# Fitting a minibinder to a NifU-like protein

The target is a NifU N-terminal domain-containing protein from Pseudomonadota, of a family involved in iron-sulfur cluster assembly. Its site combines the start of the chain and the adjoining helix with a nearby patch of cysteine-bearing loops and hydrophobic side chains.

Target sequence: MKELYQKNLLRLAANAVGDGQMENPDAEETLDNPTCGDRITIQVRVKDGAITDLKHQNRSCMLCQAAASLIGENAMGRELEEIASTRNNLQSMLQGEAVQATSDWKDIEFFNVVASHKSRHHCVLLPFDALIKALEAAKMKA

The binder has 66 residues and meets this site with its second and third helices.

Starting binder sequence: WRRVLRRIIRSLRRAIRRERVGYIRYNLEYALGLFERARSRAEMREIVELMIEKGYRRYFERFDVN

Co-folded model of the target and the binder:
Amino acid sequence: MKELYQKNLLRLAANAVGDGQMENPDAEETLDNPTCGDRITIQVRVKDGAITDLKHQNRSCMLCQAAASLIGENAMGRELEEIASTRNNLQSMLQGEAVQATSDWKDIEFFNVVASHKSRHHCVLLPFDALIKALEAAKMKA
Amino acid sequence: WRRVLRRIIRSLRRAIRRERVGYIRYNLEYALGLFERARSRAEMREIVELMIEKGYRRYFERFDVN
């Protein structure tokens, strides 16, 4: 039986790593999904291409909240290319494809249960897309 | 504890039917799924505590889960 409802995902969302606001971010991006009402804002500070600070605020389903917390746990010090690679690997895993795992991201395996719930894939990916867009904007300002 | 659990489940099902904000309804459905699988008072209490931490206190505050 495939169980979408996992206490690990609820606990990850409740930890809310990175929840908050940042003064004077290098970039800020807000994305939403009008179909389900999810909205997330990502704020970053970047030095030499690497994330030095990250905050997020969201009004979203539990899965989006959990994904934002996953990013909060793992994204510090990483660069745009690695964030984009991780997002694409996660998308491929959700679609049932064999992929090289990004096994050094803490807790990312908790999202394996979402693969069989295609309507929720977007909830998991939205925070990554917002972060990538913010990092692209920060790169253009450099 | 099973009696309190059944009351929580019934209350959540009612709240879900009335909720029009999509992400809120989804989050209540998520909690309902966890409660339907709970096998102890401690599991029930943990789910309640996490949901309260996420801002859903008004759905759970009238139930004694201790």

All structures and changes in binding described here are computed predictions, not measurements.

## The faces of helices 2 and 3

Q: Will changing the binder's Leu50 to Phe let it engage the target more strongly?

A: No, far less strongly, the prediction says. Leu50, on helix 3, rests against the target's Leu10, and with Phe no reliable bound arrangement emerges. The larger, rigid ring probably does not fit. The starting design remains the running best.

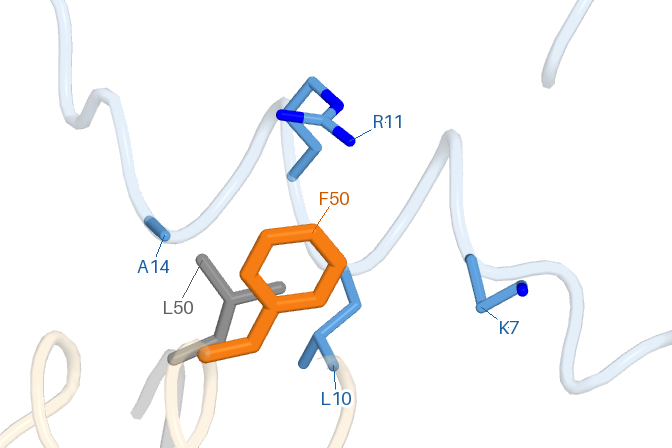
Leu50 to Phe, with the old side chain gray, the new one orange and target residues Lys7, Leu10, Arg11 and Ala14 blue. Here and below, any dashes link polar atoms that lie close in one sampled model; the text goes by what most predictions agree on, which may be fewer bonds.

Q: How is the favorability of binding affected by Asn27 to Arg, on binder helix 2?

A: It is predicted to drop sharply. Asn27 hydrogen-bonds to the backbone of target Ser60 and Met62 while nestling against Cys61 and Met62. The variant cannot be placed with confidence, plausibly because Arg is too long for a spot that suits a short amide.

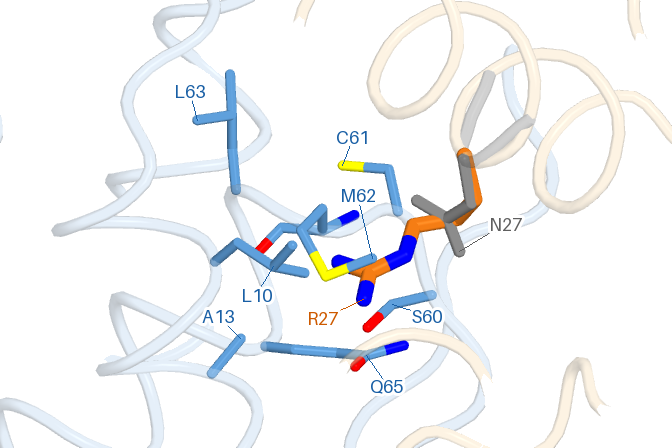
Asn27 to Arg, overlaid on the earlier design's pose, near target Ser60, Cys61 and Met62.

Q: Is Tyr30 to Ile, also on helix 2, predicted to strengthen or weaken binding?

A: To weaken it. The binder's Tyr30 lies against target Leu4, Tyr5 and Met62 and hydrogen-bonds to the backbone of Leu4 and Gln6. The variant's placement is uncertain, but Ile has neither the ring nor the hydroxyl to reproduce that arrangement.

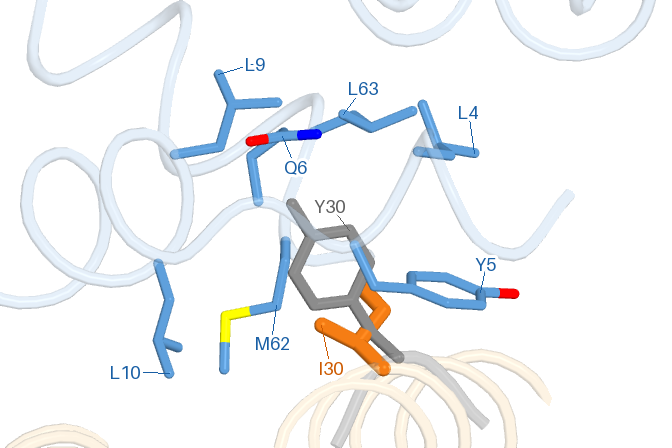
Tyr30 to Ile, beside target Leu4, Tyr5, Gln6 and Met62.

Q: Will Glu29 to Phe, next door, give the binder a firmer hold?

A: No, the modelled hold is about the same. Glu29 only grazes the target's Tyr5, whereas Phe settles against it. An extra aromatic contact at this edge seems to be worth little, and the substitution is not kept.

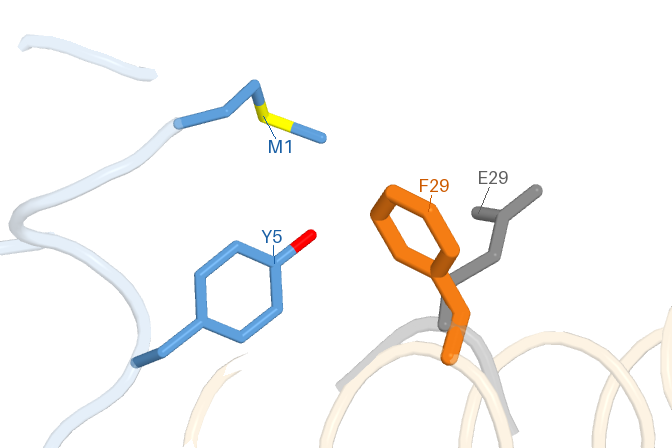
Glu29 to Phe, with target Met1 and Tyr5.

Q: What does Tyr23 to Gln, on binder helix 2, do to the favorability of binding?

A: It is essentially unaffected in the prediction. Tyr23 covers target Arg59, Ser60 and Cys61. Gln retains the Ser60 contact and hydrogen-bonds to the backbone of target Gly37, while binder Asn27 loses its bond to Ser60. Gains and losses may cancel, and Tyr stays.

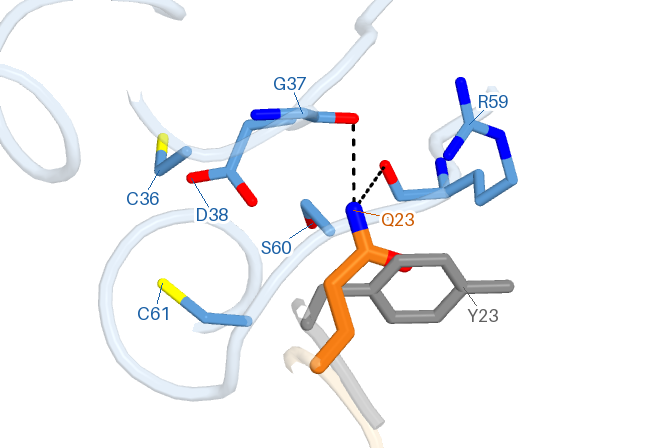
Tyr23 to Gln, near target Gly37, Arg59, Ser60 and Cys61.

Q: Should we expect Ile47 to Glu, on binder helix 3, to strengthen or weaken binding?

A: It is predicted to weaken it. Ile47 just brushes the target's Lys7, so Glu might seem a natural charge partner, yet the variant finds no dependable position. That faint contact does not explain the loss; perhaps Ile supports the binder's own packing.

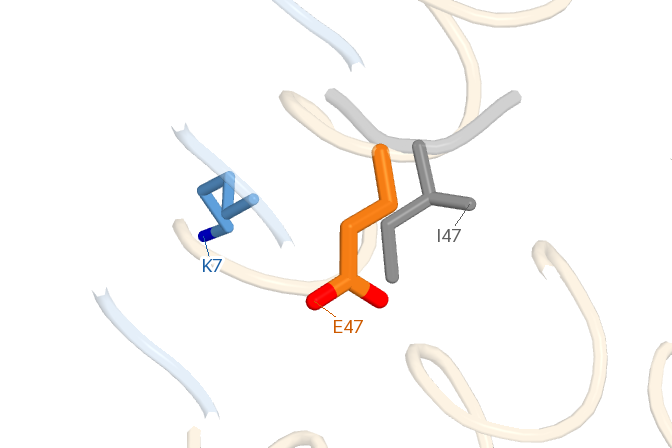
Ile47 to Glu, next to target Lys7.

## Side chains facing the target's backbone

Q: Will Asn27 to Ala let the binder engage more strongly?

A: No, predicted binding is much weaker, and the bound arrangement is unclear. A methyl group cannot make Asn's hydrogen bonds to target Ser60 and Met62. Since Ala is small, crowding alone cannot account for this position's sensitivity.

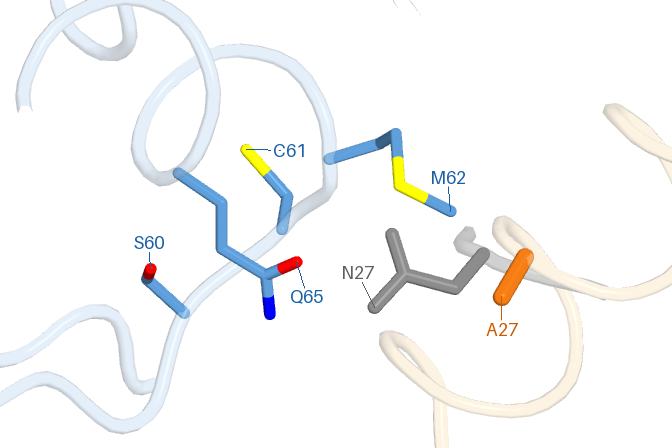
Asn27 to Ala, with target Ser60, Cys61, Met62 and Gln65.

Q: How does the favorability of binding respond to Asn27 to Met?

A: It is computed to go down, though less steeply than with Ala or Arg. Again no trustworthy complex emerges. Flexible Met might recover some packing against target Cys61 and Met62, but it has no amide to offer the backbone.

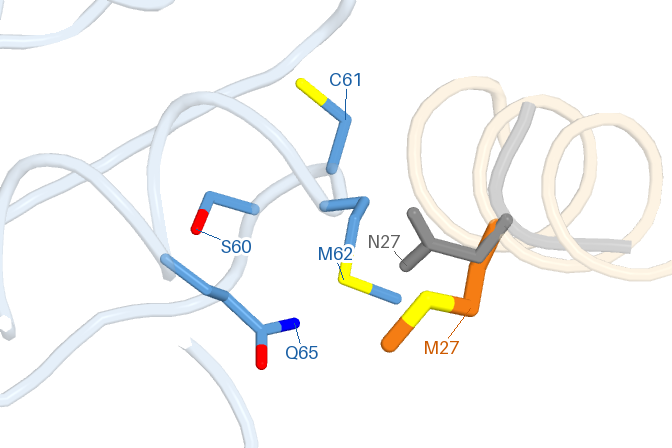
Asn27 to Met, facing target Ser60, Cys61, Met62 and Gln65.

Q: Is the binder's Tyr30 to Lys variant predicted to bind more tightly or more loosely?

A: Far more loosely, with no well-defined placement. Lys replaces the ring lying against target Leu4, Tyr5 and Met62 with a thin, charged chain. Burying a charge among those side chains is likely to be costly.

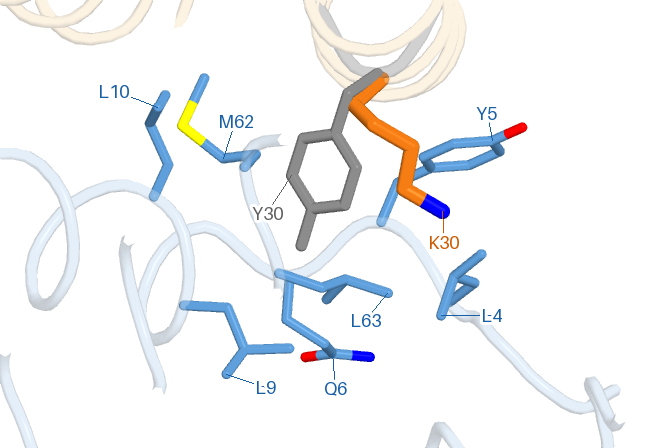
Tyr30 to Lys, overlaid on the earlier design's pose, near target Leu4, Tyr5 and Met62.

Q: Will Lys54 to Asp, on helix 3, tighten the binder's grip?

A: No, the predicted grip is far weaker. Lys54 runs along target Ala13 and Ala14, hydrogen-bonding to the Ala13 backbone and to Gln65. The variant cannot be positioned reliably. Short, negative Asp cannot donate hydrogen bonds and may be repelled by nearby carbonyl oxygens.

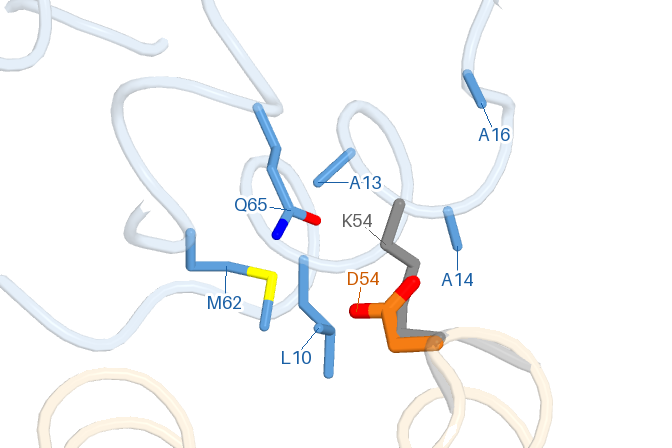
Lys54 to Asp, overlaid on the earlier design's pose, near target Ala13, Ala14 and Gln65.

Q: How is the favorability of binding affected by Lys54 to Pro?

A: It hardly moves in the prediction. Pro loses the hydrogen bonds and only skims target Ala14 and Gln65. Those bonds therefore look dispensable, suggesting that the previous step suffers more from introducing Asp than from removing Lys. The running best keeps Lys.

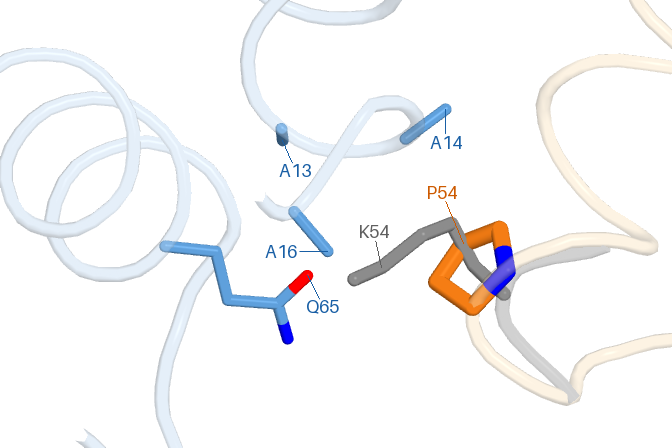
Lys54 to Pro, with target Ala13, Ala14, Ala16 and Gln65.

Q: Back on binder helix 2, is Tyr30 to Arg predicted to strengthen or weaken binding?

A: To weaken it greatly, leaving the complex poorly defined. Arg has a flat tip and can donate hydrogen bonds, but apparently cannot stand in for Tyr against target Leu4, Tyr5 and Met62. Together with Ile and Lys, it points to a preference for a neutral ring with a polar end.

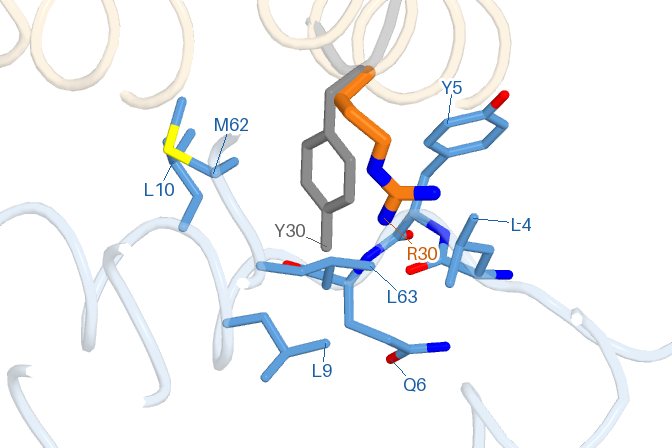
Tyr30 to Arg, overlaid on the earlier design's pose, near target Leu4, Tyr5, Gln6 and Met62.

## The rim of helix 3

Q: Will Glu53 to Lys let the binder engage the target more strongly?

A: Yes, more strongly, by prediction. Glu53 scarcely reaches the target's Ala14, while Lys lies against it. Its longer hydrocarbon stem may cover the alanine methyl better, though the reversed charge could also matter. This variant replaces the starting design as the running best.

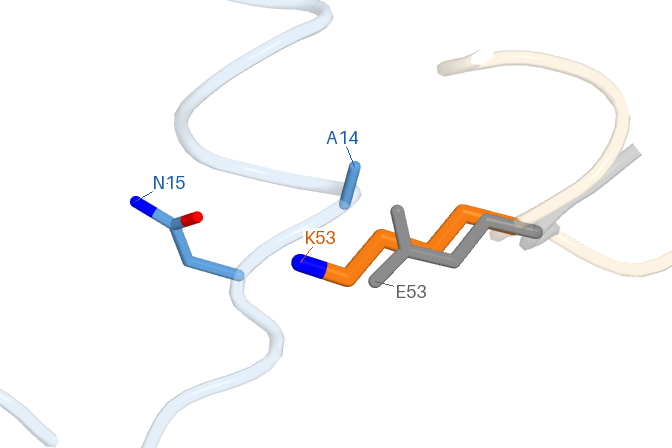
Glu53 to Lys, beside target Ala14 and Asn15.

## Along helix 2

Q: With Lys53 in place, how does the binder's Tyr26 to Phe affect the favorability of binding?

A: It is predicted to rise markedly. Tyr26 sits against target Cys61, Leu63 and Arg120; Phe keeps these and adds Leu4. Relative to the running best, binder Tyr30 also regains contact with Leu4, and binder Arg37 its hydrogen bond to the target's Tyr5 backbone. Shedding the hydroxyl may let the ring seat better in a largely hydrophobic patch. Phe26 is carried forward.

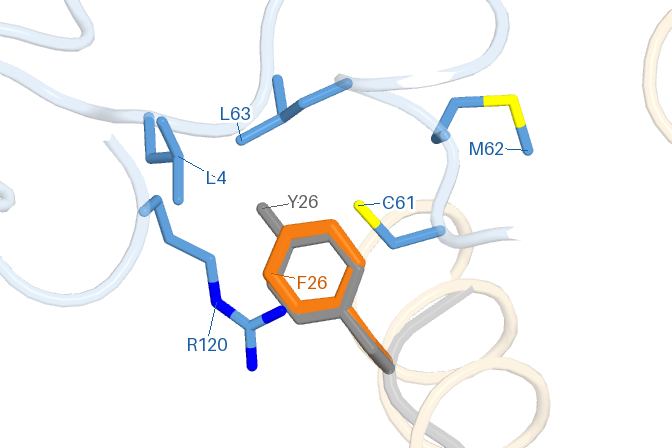
Tyr26 to Phe, among target Leu4, Cys61, Met62, Leu63 and Arg120.

Q: Is the binder's Phe35 to Leu substitution predicted to strengthen or weaken binding?

A: To strengthen it. Neither side chain touches the target consistently, so the effect is presumably indirect. Binder Met51 gains contact with target Met62, while binder Glu46 loses its salt bridge to target Lys7. The smaller Leu may let the helices settle differently. It joins Phe26 and Lys53 in the running best.

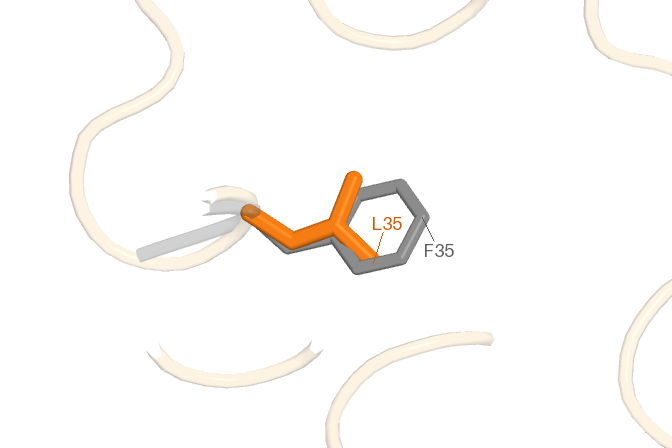
Phe35 to Leu, with no target residue near enough to be drawn.

Q: Will Asn27 to His let this running best engage the target more strongly?

A: No, it is predicted to bind far less strongly. His preserves the backbone hydrogen bonds to target Ser60 and Met62 and the packing against Cys61 and Met62. Elsewhere, binder Phe26, Tyr30 and Glu46 gain contacts with target Met62, Leu10 and Lys7, respectively. Binder Tyr23 loses target Cys61, and binder Glu43 loses its packing and salt bridge with Lys7. These trades do not clearly explain so large a drop, though the bulkier ring may strain the fit. Asn stays.

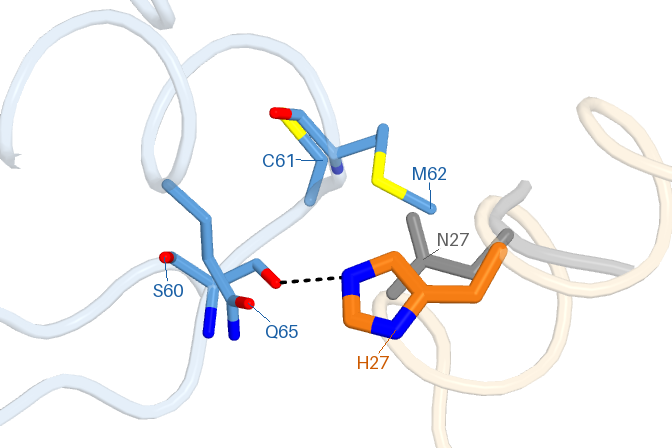
Asn27 to His, with target Ser60, Cys61, Met62 and Gln65.

## The interface as a whole

The best design overall carries Tyr26 to Phe, Phe35 to Leu and Glu53 to Lys. It is predicted to bind far better than the starting design, and its interface is modelled with confidence.

Final binder sequence: WRRVLRRIIRSLRRAIRRERVGYIRFNLEYALGLLERARSRAEMREIVELMIKKGYRRYFERFDVN

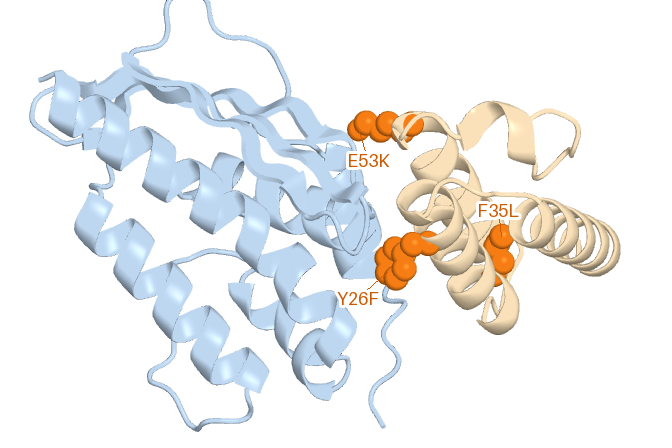
The final complex, with the target pale blue, the binder pale orange and the side chains that differ from the start as orange spheres.

On binder helix 2, the predictions favor a short amide flanked by aromatic rings. Asn27 bonds to the backbone of target Ser60 and Met62, Tyr30 combines ring packing with bonds to the backbone of target Leu4 and Gln6, and Phe26 offers a nonpolar ring to target Leu4, Cys61 and Leu63. Binder Leu34 and Arg37 extend this face, though neither is tested by substitution. Away from the target, binder position 35 does better with Leu than Phe.

On binder helix 3, they favor Leu50 against target Leu10, a hydrophobic Ile47 beside target Lys7, and Lys53 over target Ala14. Binder positions 23, 29 and 54 look more forgiving, accepting Gln, Phe and Pro, respectively, with little predicted change.

The predictions argue against replacing the binder's Asn27 or Tyr30, putting a bulky ring at position 50, or placing an acidic side chain at 47 or 54. They also caution against judging a substitution by added contacts alone: this target seems to reward side chains whose size and polarity closely match the spot they fill.